Target: antirestriction protein ArdA, from Bacteria (possibly one domain of it).

Target sequence: MGSFYTNVTLRGPEQVAVVNALRGREAYVTPRLGEYTVVYDAECEEQDPEVLVALAAGLSAELECPALAIMNHDDDVLAYWLYVNGDLEDEYNSMPDYFKGLEEPTTPAGGIADKLADLFGGDAAEIERTLRASSLDDEGYVFAVERHADLVEQLGLPECAVGYGYTYLEEGELPEDLDEEQLGKVG

Starting binder: MEKVIAAKAERYGPLFEGDGERFRRFLAFPEERLRRALAVLESGSASSPARLYEERLRRFLAQ

Backbone model:
Amino acid sequence: MGSFYTNVTLRGPEQVAVVNALRGREAYVTPRLGEYTVVYDAECEEQDPEVLVALAAGLSAELECPALAIMNHDDDVLAYWLYVNGDLEDEYNSMPDYFKGLEEPTTPAGGIADKLADLFGGDAAEIERTLRASSLDDEGYVFAVERHADLVEQLGLPECAVGYGYTYLEEGELPEDLDEEQLGKVG
Amino acid sequence: MEKVIAAKAERYGPLFEGDGERFRRFLAFPEERLRRALAVLESGSASSPARLYEERLRRFLAQ
Repeated sequence: MGSFYTNVTLRGPEQVAVVNALRGREAYVTPRLGEYTVVYDAECEEQDPEVLVALAAGLSAELECPALAIMNHDDDVLAYWLYVNGDLEDEYNSMPDYFKGLEEPTTPAGGIADKLADLFGGDAAEIERTLRASSLDDEGYVFAVERHADLVEQLGLPECAVGYGYTYLEEGELPEDLDEEQLGKVG
Repeated sequence: MEKVIAAKAERYGPLFEGDGERFRRFLAFPEERLRRALAVLESGSASSPARLYEERLRRFLAQ
């Protein structure tokens, strides 16, 4: 099986505020790394976009911050939803016709490189190339996690979001830049 | 290979609710992606992020 994971990166709030906003859920929360705190929610691991976007919108609204929700599906598809103060500002899918198979050509949809650069930093031209790279071409991304890694590097976001979700953390996997005692547990 | 494809079929089958022709046509795509992924891993030039995929694949196959 390819990797399946979800997480939400928040700009601004400290760990304790994020933990409080997640009351009633099961999740892990990082310390604030630079300006960012990462959330790994258990329910989102079921890969239902509606659950993930509801969580990100809610956190973004309550904590009055940008929230970038990431879904990696089977390591074939990278998707994200960008919320600012509860409002959806950008949406991206690297392979929007994934469930139609090879019958139709598919190219990445959405993703506004200038908006990402404005909110997080980075070079909009580099971000655009990462967003537009095909998953079907030999020169494109074979692994969705590689596209995710490039995007995170270009935006200056926490590397601990790349490749990890609640399920992998529960199985004992740990990002290189985190110690287990640093994680806040909700639920 | 066969164990991984069987797991994908189990996961994706319900999404197609008995449309077996559409399901089989769909499934050919993640099968092709798997072949490309294995070729990259066999080449020995997998990136650091792709090693997560490799480690998880090995763990799945060991079960």

Every complex and every outcome below was computed, not measured, so each effect on binding should be read as a prediction.

## Trial 1: p.Leu15Phe

The first candidate carried p.Leu15Phe, in helix 1 of the binder. The old leucine lay against the target's Phe99.

Against the incumbent, p.Leu15Phe likely lost on binding.

Phe15 held no steady contact with the target. The larger aromatic ring did not replace the leucine's contact with Phe99, which may account for the loss. Leu15 stayed.

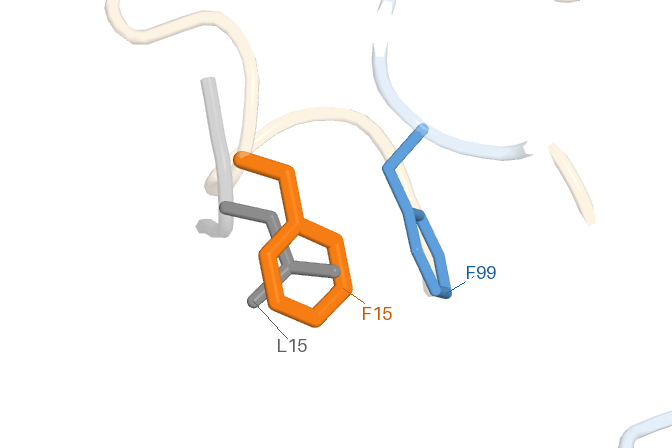
Binder p.Leu15Phe beside target Phe99, with the old side chain in gray, the new one in orange and the target in blue. Dashes in these pictures mark polar contacts in a single prediction; the text counts only contacts that most of the models share.

## Trial 2: p.Ala37Ile

This candidate carried p.Ala37Ile, in helix 2. The small alanine rested on the target's Phe143.

Annotation // p.Ala37Ile // probably a much worse binder.

Ile37 still met Phe143. Elsewhere, binder Arg22 gained contact with target Lys100 and binder Phe60 with target Met1, while binder Arg33 lost its contact with target Val142. Isoleucine added greasy bulk but no new target partner of its own. The contacts do not explain so large a drop. Ala37 stayed.

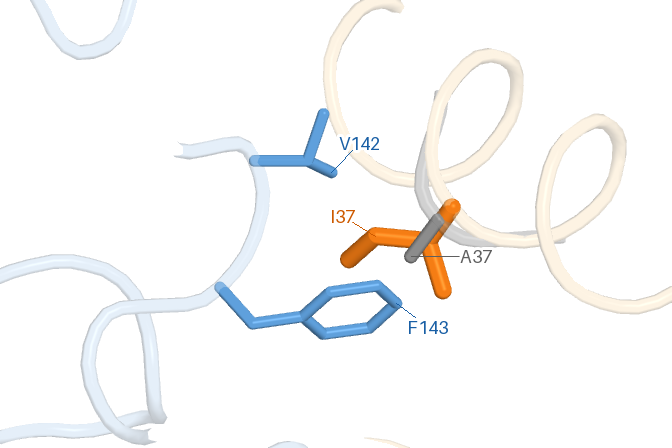
Binder p.Ala37Ile near target Val142 and Phe143.

## Trial 3: p.Phe26Leu with p.Arg59Asn

Two mutations came together. Phe26, in helix 2, lay against the target's Tyr98 and Phe99. Arg59, in helix 3, formed salt bridges with the target's Glu171 and Glu173.

Once p.Phe26Leu and p.Arg59Asn were introduced, the interaction between binder and target was predicted to weaken severely.

The model did not place this candidate reliably, so no new contacts could be read. One mutation removed an aromatic ring and the other a positive charge facing acids. Either loss could have hurt, and the trial cannot separate them. Neither was kept.

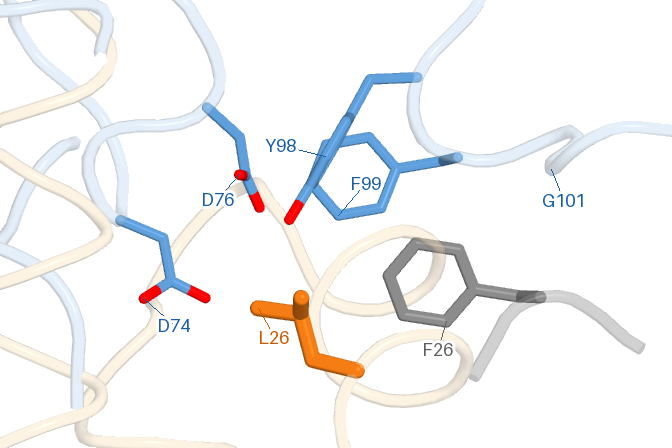
Binder p.Phe26Leu laid onto the earlier design's pose, near target Tyr98 and Phe99.

## Trial 4: p.Tyr12Val

The mutation was p.Tyr12Val, in helix 1. Tyr12 hydrogen-bonded to the target's His73, Asp74 and Tyr98, and also lay against His73 and Phe99.

p.Tyr12Val and its consequence for complex formation with the target: a predicted loss.

Val12 kept only slight contact with His73 and Phe99. Binder Lys8 shifted its contacts, gaining hydrogen bonds to His73 and Tyr98 and touching Asp74, but leaving Met1. Valine is smaller and has no polar group to hydrogen-bond with, which probably explains the loss. Tyr12 stayed.

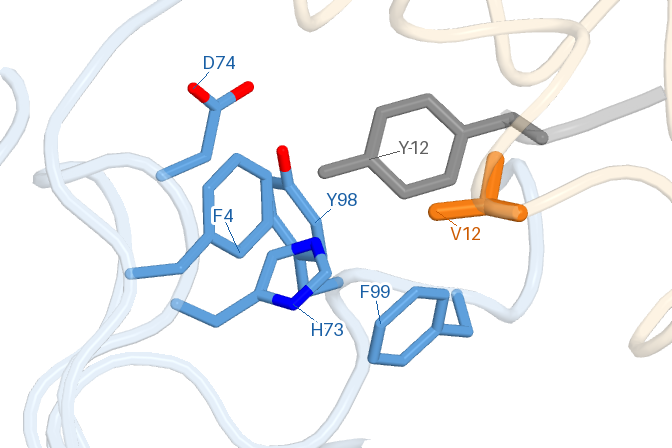
Binder p.Tyr12Val near target His73, Asp74, Tyr98 and Phe99.

## Trial 5: p.Val4Tyr with p.Leu15Phe

p.Leu15Phe returned, now paired with p.Val4Tyr. Both sit in helix 1. Val4 made only slight contact with the target's Met1, and Leu15 lay against Phe99.

Against the incumbent, p.Val4Tyr with p.Leu15Phe likely lost on binding, and by a wide margin.

The pose was too uncertain to give new contacts. p.Leu15Phe alone had brought a smaller predicted loss, so Tyr4, or the pairing, may have added the rest. Both were dropped.

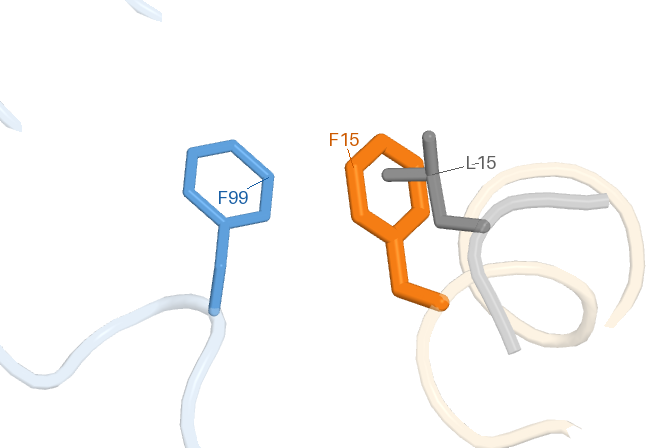
Binder p.Leu15Phe, from the paired candidate, beside target Phe99.

## Trial 6: p.Ser47Arg with p.Tyr53Phe

Ser47, in the loop before helix 3, hydrogen-bonded to the target's Glu146. Tyr53, in helix 3, lay against Gly2, Asp75 and Phe143 of the target. The candidate carried p.Ser47Arg and p.Tyr53Phe.

Annotation // p.Ser47Arg, p.Tyr53Phe // probably a much worse binder.

Again the model gave no trustworthy placement. The first mutation added bulk and positive charge, while the second removed only a hydroxyl. Which one did the damage is unknown, and the contacts cannot say. Both were dropped.

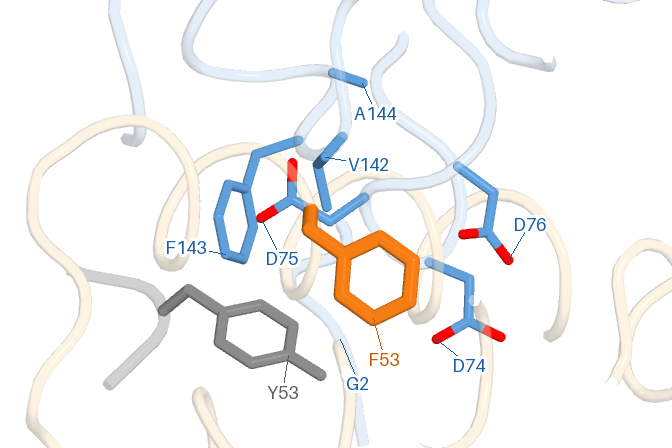
Binder p.Tyr53Phe laid onto the earlier design's pose, near target Gly2, Asp75 and Phe143.

## Trial 7: p.Phe26Met

Position 26 was tested alone with p.Phe26Met. Phe26 still lay against the target's Tyr98 and Phe99.

Once p.Phe26Met was introduced, the interaction between binder and target was predicted to weaken severely.

Met26 kept Tyr98 but lost Phe99. Methionine is greasy but not aromatic, so the likely reason is that this spot, facing two aromatic target residues, needs a ring. Phe26 stayed.

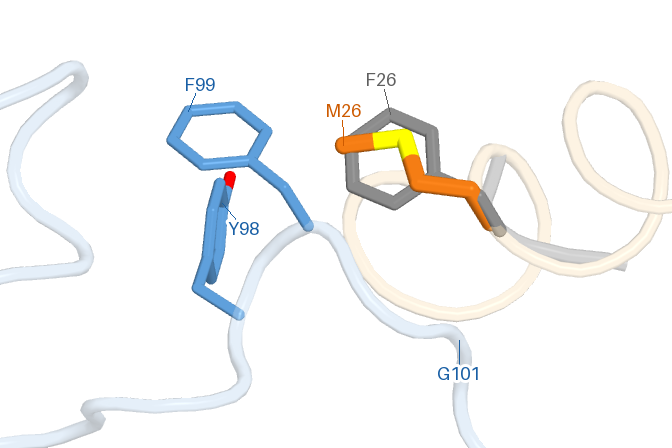
Binder p.Phe26Met near target Tyr98 and Phe99.

## Trial 8: p.Ala37Lys

Position 37 came up again, this time as p.Ala37Lys. The incumbent's alanine touched only the target's Phe143.

p.Ala37Lys and its consequence for complex formation with the target: a predicted gain.

Lys37 lay against Asp75 and Phe143 and formed a salt bridge with Asp76. Arg33 gave up its own salt bridge with Asp76, along with its hydrogen bond to the backbone of Val142 and its packing there. Binder Ser47 now touched Glu146, and binder Phe60 touched Met1. A positive charge beside these target acids is the likely benefit. Lys37 was carried forward in a new incumbent.

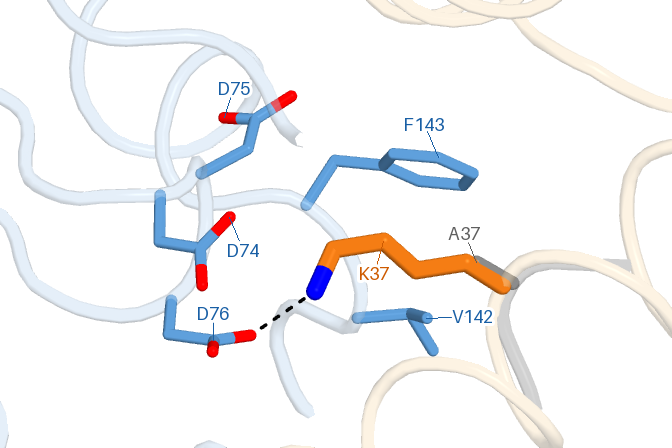
Binder p.Ala37Lys near target Asp75, Asp76 and Phe143.

## Trial 9: p.Arg25Tyr

On the new incumbent came p.Arg25Tyr, in helix 2. Arg25 made only slight contact with the target's Gly101.

Against the incumbent, p.Arg25Tyr likely lost on binding, and heavily.

Yet Tyr25 gained contacts: a hydrogen bond to Asp97, and packing against Asp97, Gly101 and Leu102. Binder Lys8, Phe16 and Arg22 also picked up contacts, with Tyr98, Phe99 and Lys100. In exchange, Arg11 lost Phe4, Leu15 lost Phe99 and Pro49 lost Ala149. Those scattered losses do not clearly explain so large a drop. Arg25 stayed.

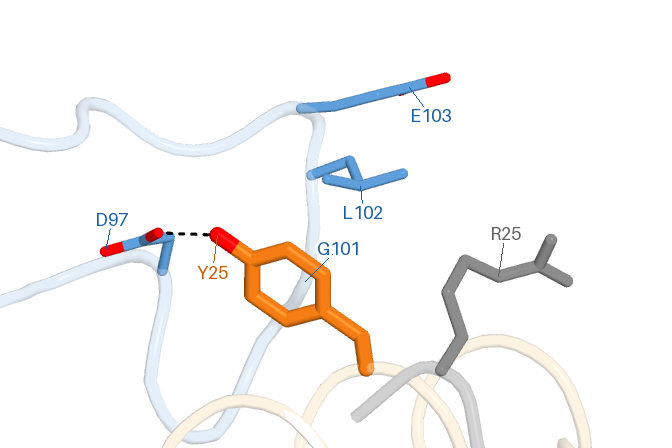
Binder p.Arg25Tyr near target Asp97, Gly101 and Leu102.

## Trial 10: p.Ile5Met with p.Arg11Tyr

Both mutations fell in helix 1. Ile5 had no steady contact with the target, and Arg11 lay against the target's Phe4.

Annotation // p.Ile5Met, p.Arg11Tyr // probably a better binder.

Met5 still had no steady contact. Tyr11 touched both Met1 and Phe4, and binder Lys8 gained a hydrogen bond to the backbone of Met1, while Leu15 lost its packing on Phe99. An aromatic ring suits greasy Met1 and Phe4, so Tyr11 may have helped, but the pair was never split. Both were carried forward alongside Lys37.

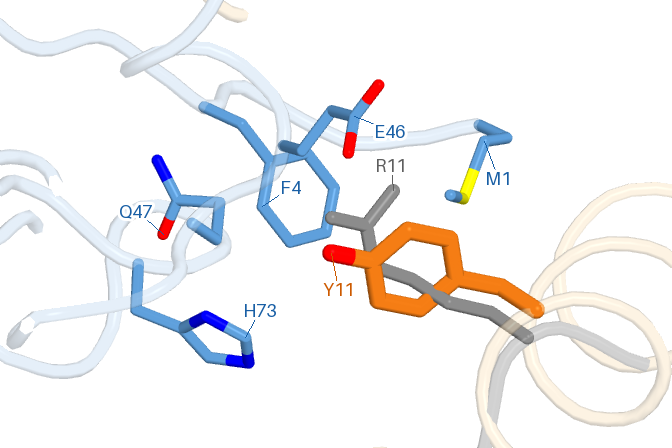
Binder p.Arg11Tyr near target Met1 and Phe4.

## Trial 11: p.Ser47Asn with p.Ala50Glu

Ser47 hydrogen-bonded to the target's Glu146 and lay against it. Ala50, in helix 3, touched Phe143 and Glu146. The candidate carried p.Ser47Asn and p.Ala50Glu.

Once p.Ser47Asn and p.Ala50Glu were introduced, the interaction between binder and target was predicted to weaken.

Asn47 kept the hydrogen bond but lost the packing. Glu50 kept both neighbors, yet put a negative charge close to Glu146. That repulsion is a plausible cause, though the trial does not isolate it. Neither mutation was kept.

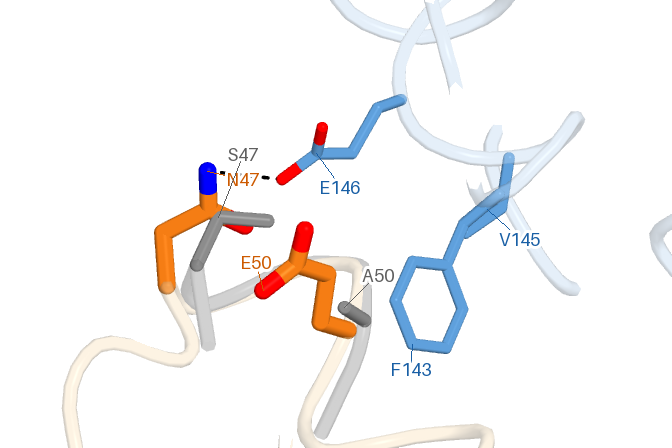
Binder p.Ala50Glu and p.Ser47Asn near target Phe143 and Glu146.

## Trial 12: p.Leu15Tyr

Position 15 was tried with p.Leu15Tyr. In the incumbent, Leu15 made only slight contact with the target's Phe99.

p.Leu15Tyr and its consequence for complex formation with the target: no real difference predicted.

Tyr15 lay more firmly against Phe99, but the added aromatic contact brought no predicted benefit. Leu15 stayed.

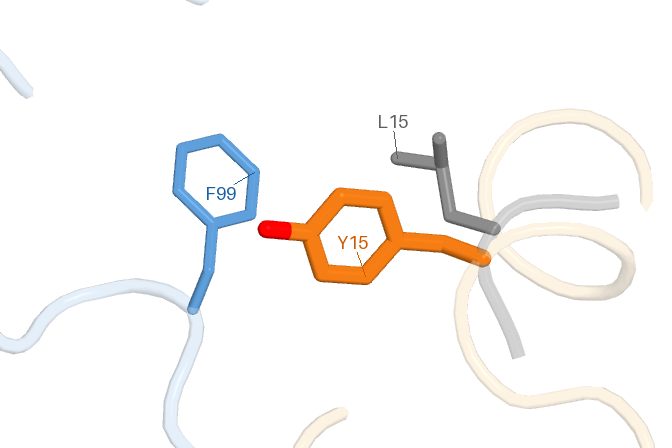
Binder p.Leu15Tyr beside target Phe99.

## Trial 13: p.Leu52Ile

The mutation was p.Leu52Ile, in helix 3. Leu52 lay against the target's Gly163 and Tyr164.

Against the incumbent, p.Leu52Ile likely tied on binding.

Ile52 kept Tyr164 but lost Gly163. Around it, Lys37 gained a hydrogen bond to the backbone of Asp75, Pro49 touched Glu146 and Arg59 touched Glu173, while Ser47 lost its packing on Glu146. The two side chains are equally greasy and similar in size, which fits a tie. Leu52 stayed.

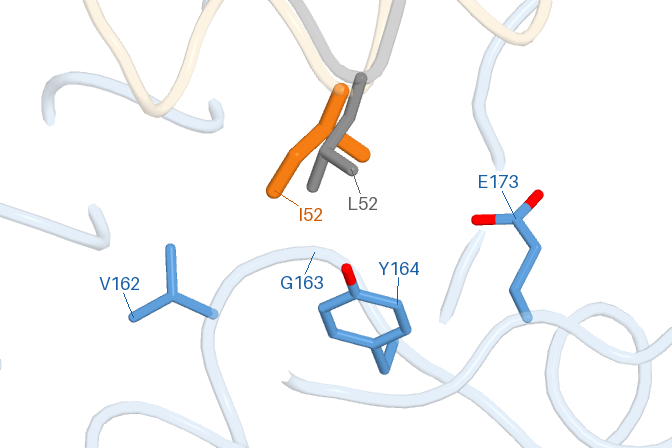
Binder p.Leu52Ile near target Gly163 and Tyr164.

## Trial 14: p.Phe16Leu with p.Ala28Gly

Phe16, in helix 1, grazed the target's Phe99. Ala28, in helix 2, grazed Leu102. The candidate carried p.Phe16Leu and p.Ala28Gly.

Annotation // p.Phe16Leu, p.Ala28Gly // probably a much worse binder.

The model could not settle on a placement. Both mutations trimmed side chains that had met the target only lightly, so the contacts do not explain the size of the loss, nor which mutation caused it. Both were dropped.

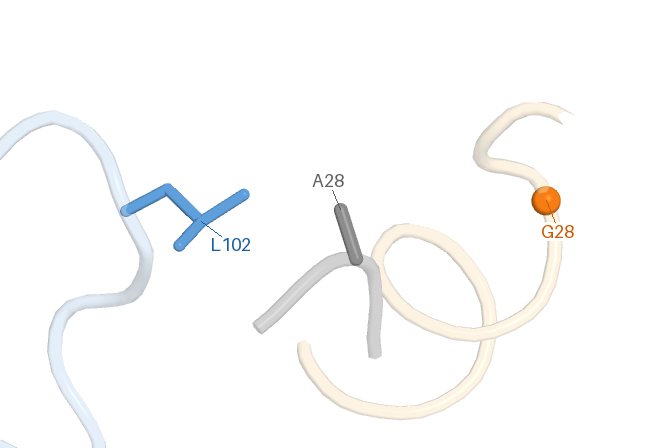
Binder p.Ala28Gly laid onto the earlier design's pose, near target Leu102.

## Trial 15: p.Arg25Gln

Position 25 was tested again with p.Arg25Gln. Arg25 still only grazed the target's Gly101.

Once p.Arg25Gln was introduced, the interaction between binder and target was predicted to persist essentially unaltered.

Gln25 grazed Gly101 in the same way. Arginine's charge therefore seems to matter little here, and its loss is unlikely to explain the poor result with Tyr25. Arg25 stayed.

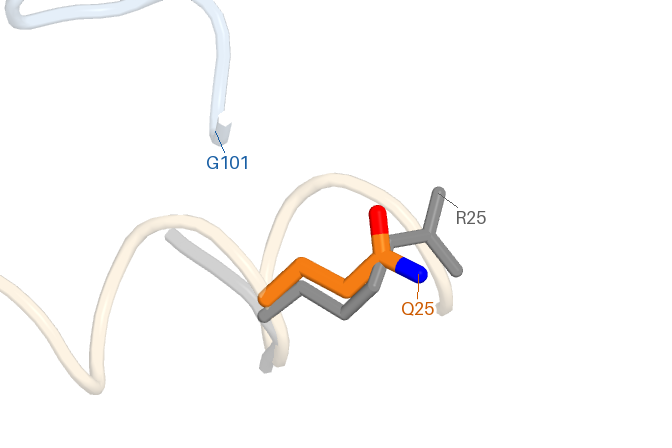
Binder p.Arg25Gln beside target Gly101.

## Trial 16: p.Ser48Glu

The mutation was p.Ser48Glu, at the start of helix 3. Ser48 had no steady contact with the target.

p.Ser48Glu and its consequence for complex formation with the target: no real difference predicted.

Glu48 came near the target's Glu176, a like charge, but any repulsion was apparently too weak to matter. Ser48 stayed.

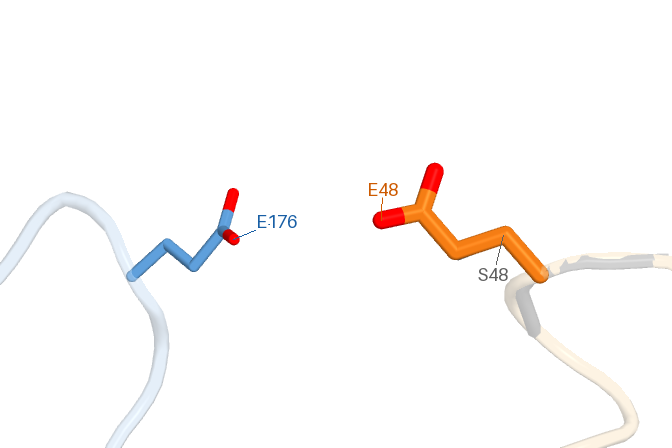
Binder p.Ser48Glu near target Glu176.

## Final design and lessons

The best design was the incumbent from Trial 10: the starting binder plus p.Ala37Lys, p.Ile5Met and p.Arg11Tyr. It was predicted to bind better than the start.

Final binder: MEKVMAAKAEYYGPLFEGDGERFRRFLAFPEERLRRKLAVLESGSASSPARLYEERLRRFLAQ

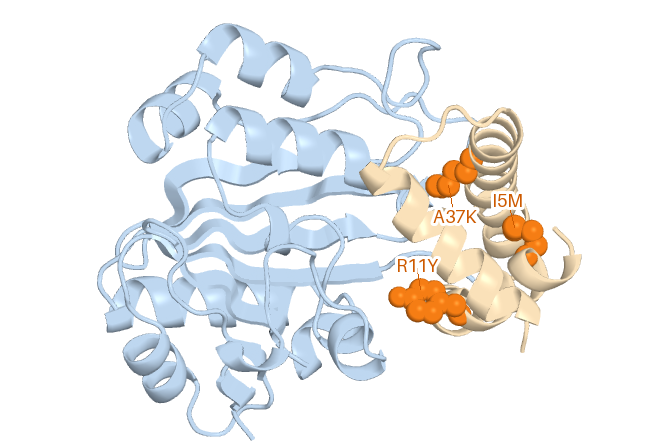
The whole final complex, target in pale blue and binder in pale orange, with the side chains that differ from the start as orange spheres.

The predictions favored an aromatic ring at binder position 26, against the target's Tyr98 and Phe99, and a tyrosine at 12, which combines a ring with hydrogen bonding near His73. They favored lysine at 37, beside Asp75 and Asp76. Tyrosine at 11 suited Met1 and Phe4, though its gain came together with Met5.

Binder Arg56 and Arg59 formed salt bridges with target acids, and Phe29 filled a largely greasy patch, but none of these was tested alone.

Positions 48 and 52 tolerated the single changes tried. Position 15 accepted tyrosine but not phenylalanine, and 25 accepted glutamine but not tyrosine.

The predictions advised against valine at 12, methionine at 26 and isoleucine at 37. A negative charge at 50, close to Glu146, is best treated with caution, since that mutation was tested only with another. Extra contacts alone were a poor guide, as Tyr25 showed.